The target is the LexA repressor from Vibrio.

Target sequence: MNILPLSPSSISCSLTSWESPAAEYVELGVSLDSILVNNPNATYLAYANGDSMEKIGIFNGDLLVIDRKPQAQHLDTVIVSLNGAFMCKILDVHSRLLLSANPNHQPIDIHPEDAFAIEGVVIRSIRLHKPLPDFI

Starting minibinder: SPYADQGDVFFMIPWPPEPDSADKPPIKFGSAHPKNPELRAKIREMIPKLRRLFRKHGLTRQLAELEAYERAFRAAGQ

The two are predicted to dock like this:
């Protein structure tokens, strides 16, 4: 026997198609994408590697949510490509520097001859205390 | 390459993993292949997991992109 939620009218919705507690559950469910993803058609996921961003709470193995839609602003955390490497850095627009949130990592100059692109803005980081079973 | 071991991200995976459309961006791969054995081991572990994800969701373009990267990654380890 399935237990159904009661309505204020106390009429069981079971009359006809009850079925489905699953349908009601889907209606109440909130996808984590709706919370974590701002622009579904412009989003990348990536794992962080290394320690260059620890002071802002990004650690090795964290899952990053990267949004390509916003224009990167001064002091945003960004993924950039620089001469073939993807880096997670703080963008200093005024000084043309890529900053690390780690005192053991020096700022990187962006020179006019560099192959440089901003790949997107890091909008969330997610610390994984257990591995993701169906992702990577 | 001086940047081969400096990458903070190696794979940028378009999300969500829905069927291909003209508007869905490709996977982005780091163009430098790291020589550090620990980093190579992380990438080597990720490749089959990505393959399973792309197969599960029928993402044939992403499978082809991953296979091309895997060939280059293996060649760089020679």

Every structure and every effect on binding described here comes from computer prediction, with nothing measured at the bench.

The first mutant changes Phe11 to Leu and Ile13 to Val, both in the binder's long N-terminal loop. Phe11 only grazes the target's Leu45 and Ala46, while Ile13 pairs backbone to backbone with Leu45. True or false: this mutant binds less well than the starting sequence? False; it is predicted to bind about as well. Leu11 makes the same glancing contact and Val13 keeps the hydrogen bonding, probably because a backbone interaction can survive a modest trim of the side chain. The starting design remains the parent sequence, the one on which the next mutant is built.

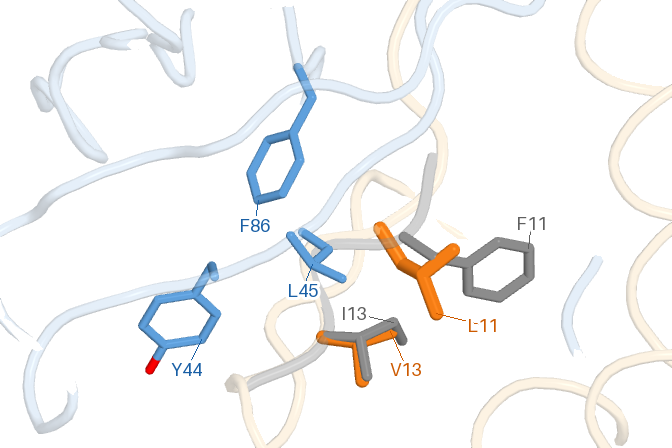
Phe11 to Leu and Ile13 to Val near the target's Tyr44, Leu45 and Phe86, with old side chains in gray, new ones in orange and target residues in blue. The close-ups each come from a single predicted structure, whose polar contacts are dashed; the text goes by what most predictions agree on, which may be fewer bonds.

In the same loop, Met12 nestles against the target's Tyr44, Ile66, Ile79, Phe86 and Glu119. Trp15 lies on Leu45 and hydrogen bonds to Asp33 and the Thr43 backbone. Consider changing Met12 to Arg and Trp15 to Thr: does that raise, lower or preserve binding? It lowers predicted binding sharply, and the binder can no longer be placed with confidence. Arginine would bring a charge into a mostly greasy pocket, and threonine lacks tryptophan's broad ring. Either could be responsible, and both are dropped.

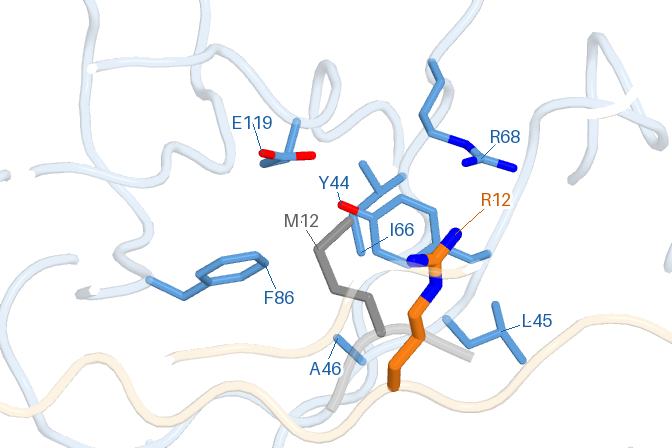
Met12 to Arg, with target residues including Tyr44, Ile66, Phe86 and Glu119.

Leu50, in the binder's first helix, has no consistent contact with the target. Is binding lost on changing Leu50 to Met? No, the model says it is preserved. Met50 reaches Ile136 at the target's C-terminus, but a touch on a chain end that may well be mobile seems to be worth little. The parent sequence keeps its leucine.

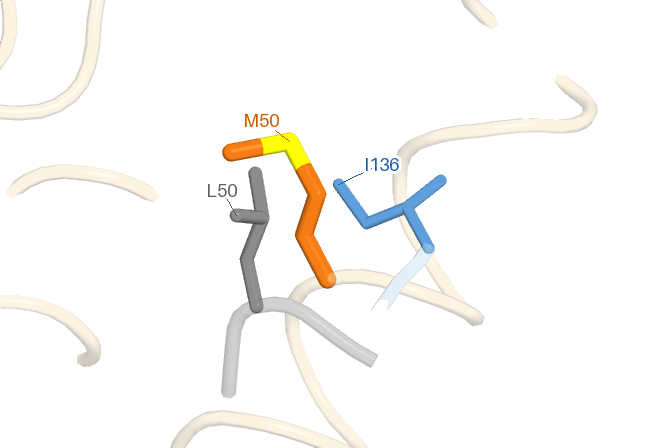
Leu50 to Met beside the target's Ile136.

Back in the pocket lined by the target's Tyr44, Ile66, Ile79 and Phe86, does changing only Met12 to Trp favour binding or disfavour it? The prediction disfavours it heavily, and again no reliable bound arrangement emerges. Tryptophan is hydrophobic, so greasiness alone is not enough. The pocket probably suits a slim, flexible, uncharged side chain, which would account for trouble with both tryptophan and arginine. Met12 stays.

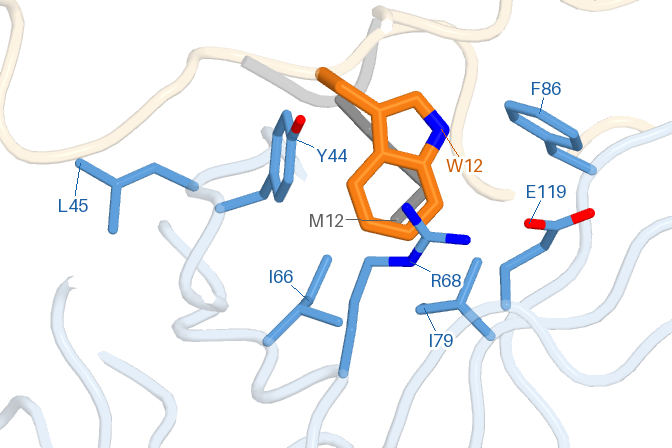
Met12 to Trp among the target's Tyr44, Ile66, Ile79 and Phe86.

The binder's Gly7, earlier in the loop, hydrogen bonds through its backbone to the target's Asn49. If we changed Gly7 to Gln, would binding get stronger? Yes, it is predicted to. Gln7 keeps that bond, while the binder's Tyr3 gains contact with Leu82 and its Gln6 with Met87. Glycine leaves a chain very flexible, so replacing it may help this stretch settle against the target. This mutant becomes the parent sequence.

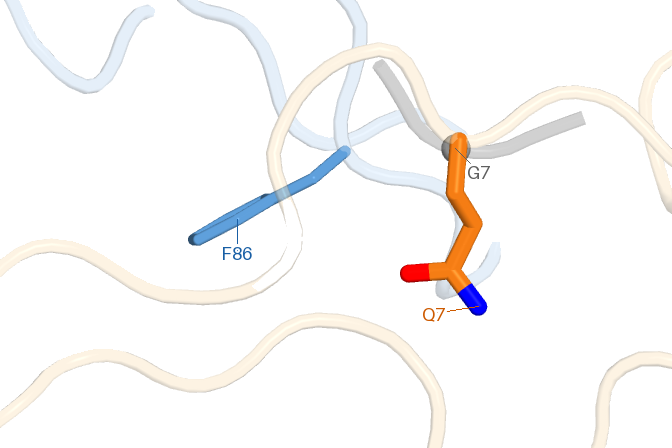
Gly7 to Gln near the target's Phe86.

His33 sits in the binder's loop ahead of the first helix and makes no lasting contact with the target. True or false: changing His33 to Asn weakens binding? False; computed binding improves. Asn33 does not engage the target either, so the contacts offer no explanation, though an effect on the loop's own shape is possible. Asn33 is carried forward.

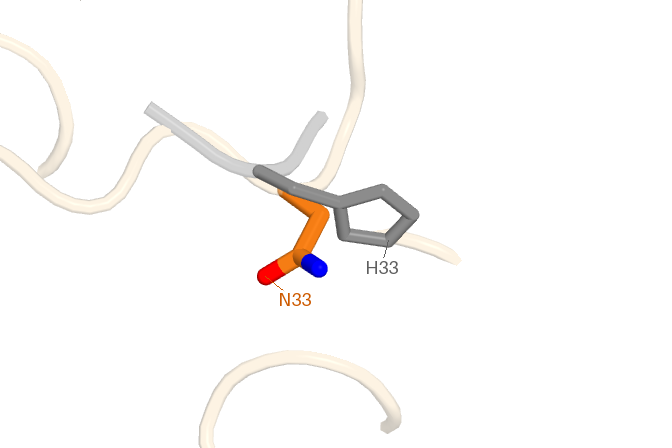
His33 to Asn, with no target residue close enough to be drawn.

Another loop residue, Lys24, just brushes the target's Pro40. Consider changing Lys24 to Glu: does binding rise, fall or hold? It is predicted to fall. Glu24 has no stable contact, and the binder's Trp15 loses its packing against Thr43. Reversing the charge may disturb the way the loop presents that tryptophan, but the link is uncertain. Lys24 is retained.

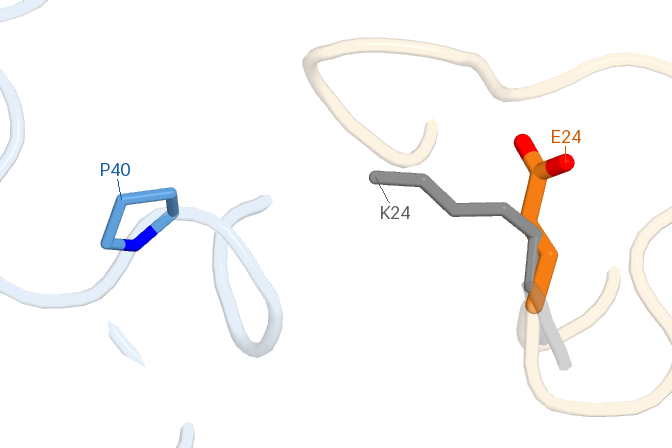
Lys24 to Glu near the target's Pro40.

Neither Pro17 in the binder's loop nor Arg55 in its first helix keeps up a contact with the target. Is binding lost with Pro17 to Leu and Arg55 to Lys together? No, the prediction shows a gain. Leu17 settles against the target's Phe135 and the backbone of the binder's Pro26 picks up a hydrogen bond to Tyr44, while Lys55 stays out of the interface. Leucine on an aromatic ring is a plausible hydrophobic benefit, but neither change is tested alone. Both join the parent sequence.

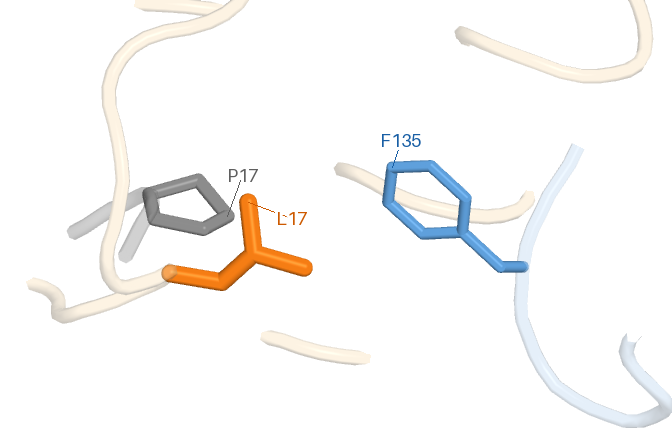
Pro17 to Leu beside the target's Phe135.

The binder's Pro14 rests on the target's Tyr44, between the loop residues that pair with Leu45 and Thr43. Does changing Pro14 to Leu favour binding or disfavour it? It strongly disfavours binding in the model. Leu14 only skims Thr43 and Tyr44, and the whole binder shifts. Its helix gains contacts with Tyr47 and Asn49, but Gln7, Asp8 and Val9 each lose an interaction. Proline's ring probably both fits the tyrosine and holds the backbone in shape for pairing, so losing it is felt well along the loop. The change is discarded.

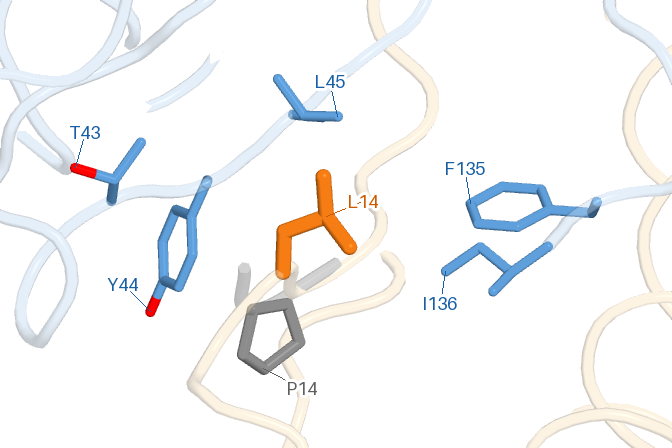
Pro14 to Leu, with the target's Thr43, Tyr44 and Leu45.

In the first helix, the binder's Leu53 leans on the target's Phe135 and Ile136. If we changed Leu53 to Ile, would binding get stronger? No, it is expected to weaken instead. Ile53 touches Asp134 and Phe135 but lets go of Ile136, and the binder's Pro26 loses its hydrogen bond to Tyr44. Isoleucine branches closer to the backbone, which may suit both the helix and this hydrophobic patch less well. Leu53 stays.

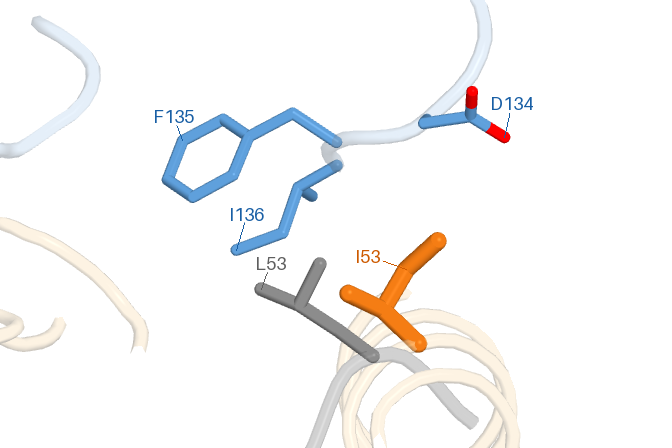
Leu53 to Ile next to the target's Asp134, Phe135 and Ile136.

Phe10, in the binder's loop, lies against the target's Asn49. True or false: changing Phe10 to Thr costs binding? False; predicted binding is about level. Thr10 gives up that contact and merely grazes Phe86. Elsewhere, the binder's Asp8 gains a salt bridge to Lys89 and its Leu17 leaves Phe135. A large ring resting on a polar residue may contribute little, or the gains and losses may cancel. The parent sequence is unchanged.

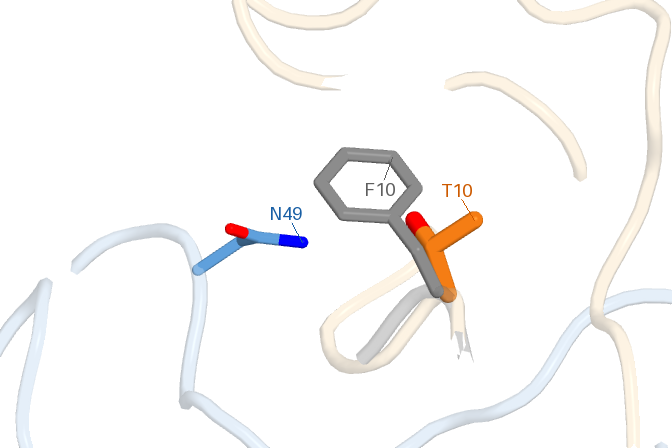
Phe10 to Thr beside the target's Asn49.

The binder's Gln6 contacts the target's Met87 from the loop, and its Lys42 hydrogen bonds to Asn49 from the first helix. Consider Gln6 to Lys with Lys42 to Tyr: does the pair raise, lower or preserve binding? It raises predicted binding. Lys6 hardly touches Met87, and Tyr42 packs against Asn49 in place of the hydrogen bond. The binder's Gln7 meanwhile trades its bond to Asn49 for packing on Ala85 and Phe86. That closer fit along the target's strand could explain the gain, though it cannot be assigned to either change. Both are kept.

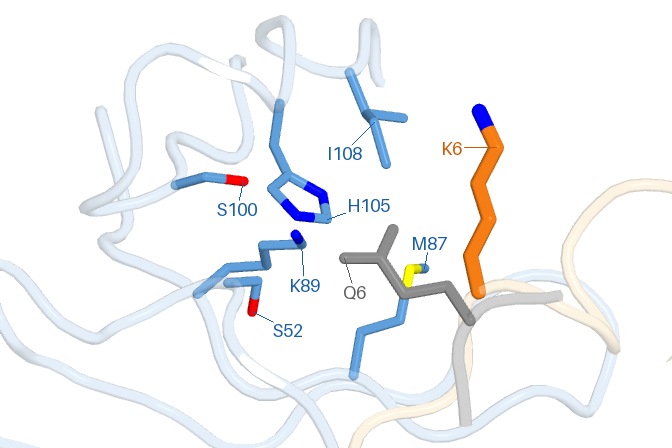
Gln6 to Lys, with target residues including Ser52, Met87 and Lys89.

Val9, in the binder's loop, sits against the target's Phe86. Is binding lost on changing Val9 to Ala? Yes, predicted binding drops steeply. Ala9 barely reaches Ala46, Tyr47 and Phe86, and the binder's Gln7 loses both its packing and its hydrogen bond at Phe86. A lone methyl group probably leaves this hydrophobic spot underfilled and loosens the loop around it. The parent sequence keeps valine.

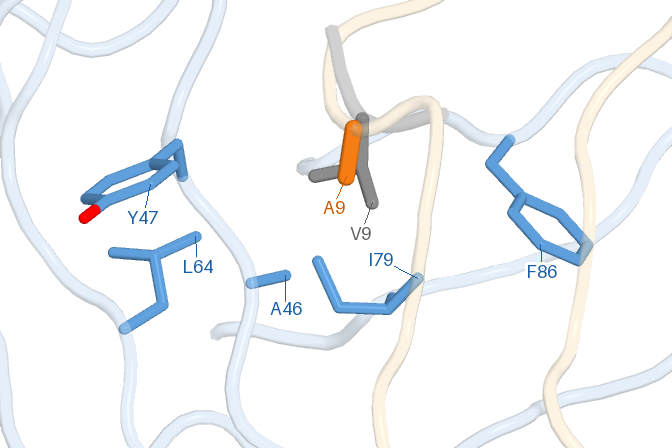
Val9 to Ala among the target's Ala46, Tyr47, Leu64, Ile79 and Phe86.

At that same spot against the target's Phe86, does changing Val9 to Asn favour binding or disfavour it? It disfavours it, again by a wide predicted margin. Asn9 does touch Phe86, and it hydrogen bonds to the backbones of Tyr47 and Phe86. However, the neighbouring binder residue, Asp8, loses its bonds to Asn49 and Ser52 and its packing on Cys88. With alanine too small and asparagine polar, the likely requirement is nonpolar bulk that new hydrogen bonds cannot replace. Val9 stays.

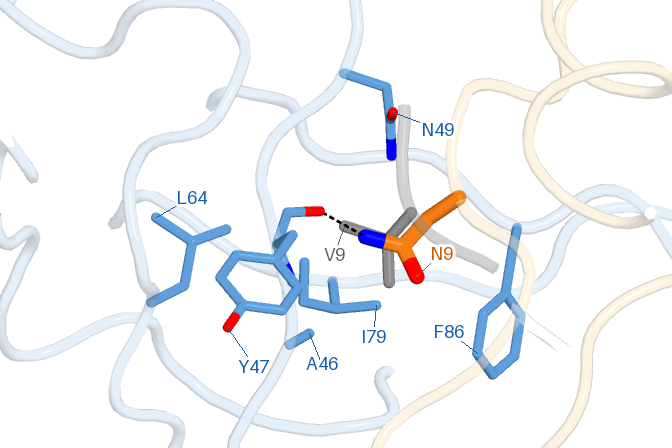
Val9 to Asn, with the target's Tyr47, Asn49, Leu64, Ile79 and Phe86.

Near the binder's N-terminus, Ala4 lightly touches the target's Ala85, while Lys56 in the first helix forms a salt bridge with Asp134. If the binder carried Ala4 to Glu and Lys56 to Ser, would binding get stronger? No, it is predicted to stay about the same. Glu4 remains at the fringe, and Ser56 loses the salt bridge. Ion pairs exposed to water are often worth little, which may be the case here. Neither change is adopted.

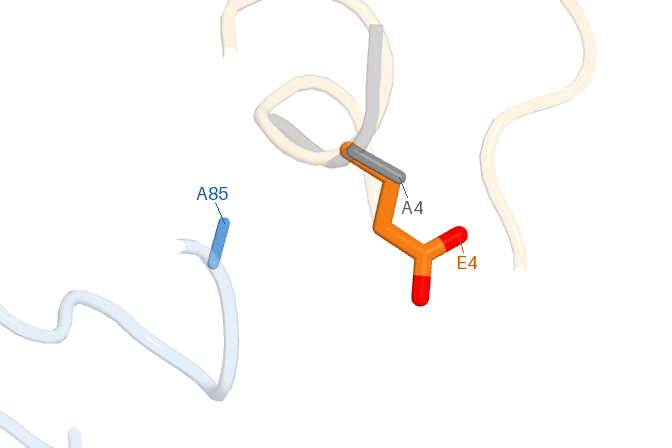
Ala4 to Glu near the target's Ala85.

The binder's Asn33 lies clear of the target, and its Tyr42 rests on Asn49. True or false: changing Asn33 to Ser and Tyr42 back to Lys weakens binding? False; the modelled complex holds about as well. Ser33 also stays clear, Lys42 restores the hydrogen bond to Asn49, and the binder's Gln7 swings from Phe86 back to Asn49. The two arrangements look roughly interchangeable, a caution against crediting tyrosine alone for the earlier gain. The parent sequence stands.

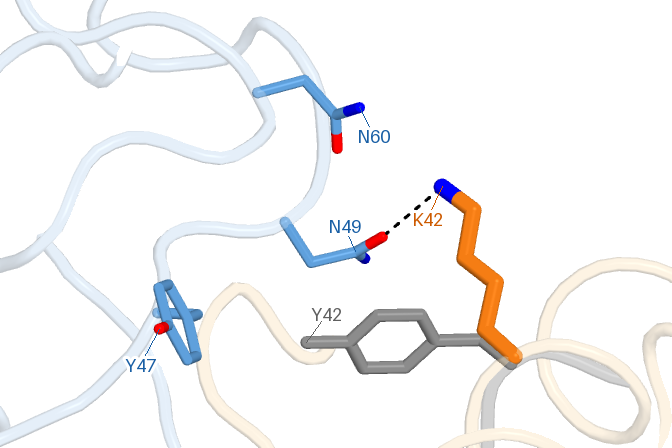
Tyr42 to Lys, with the target's Tyr47, Asn49 and Asn60.

Gly30, in the binder's loop, passes lightly over the target's Gly84 and Phe86, while Tyr42 still lies on Asn49. Consider Gly30 to Val with Tyr42 to His: is binding raised, lowered or preserved? The prediction lowers it. Val30 adds no real packing, His42 loses hold of Asn49, and the binder's Gln7 and Met12 both come away from Phe86. Valine may strain a backbone shape that glycine allows, or histidine may be a poor partner for Asn49; this mutant cannot separate the two. Both changes are dropped.

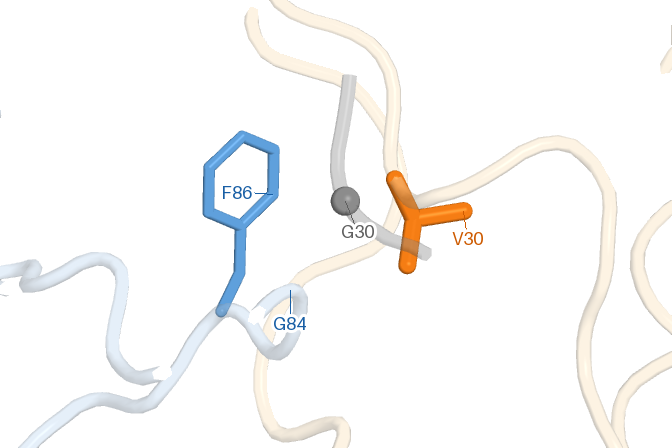
Gly30 to Val near the target's Gly84 and Phe86.

The best design is therefore the one carrying Gln6 to Lys, Gly7 to Gln, Pro17 to Leu, His33 to Asn, Lys42 to Tyr and Arg55 to Lys. It is predicted to bind far better than the starting design, with a confidently modelled interface.

Final sequence: SPYADKQDVFFMIPWPLEPDSADKPPIKFGSANPKNPELRAYIREMIPKLRRLFKKHGLTRQLAELEAYERAFRAAGQ

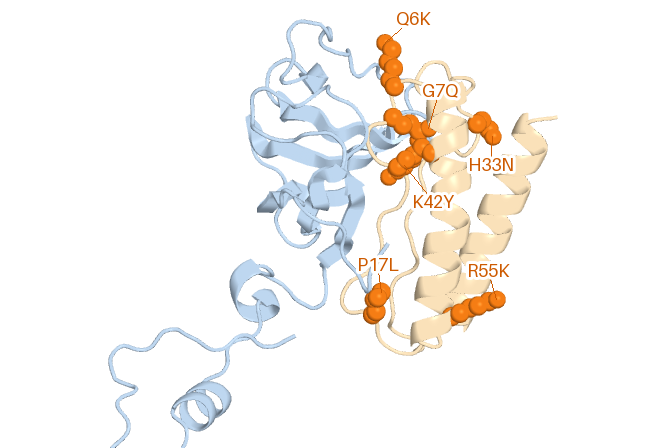
The final complex, with the target in pale blue, the binder in pale orange and side chains that differ from the start as orange spheres.

For this target, the predictions favour a loop laid along its exposed strands, with the backbones of binder residues 8, 13 and 15 pairing with Asn49, Phe86, Leu45 and Thr43. The side chains that appear to anchor it are a compact hydrophobic valine at 9 against Phe86, a slim methionine at 12 in the pocket of Tyr44, Ile66, Ile79 and Phe86, and a proline at 14 on Tyr44. Asp8 and Trp15 also make extensive contacts, though neither is changed on its own. Around that core, the models prefer glutamine to glycine at 7, asparagine to histidine at 33, and leucine to isoleucine at 53, facing the target's Phe135 and Ile136. Position 42 seems to accept either tyrosine or lysine beside Asn49, and there is some freedom at 4, 10, 11, 13, 50 and 56.

The predictions argue most strongly against shrinking position 9 or making it polar, putting a bulky ring or probably a charge at 12, and giving up the proline at 14. They also discourage glutamate at 24, and valine at 30 combined with histidine at 42. Extra contacts elsewhere do not appear to make up for disturbing the loop's fit around the target's Tyr44 and Phe86.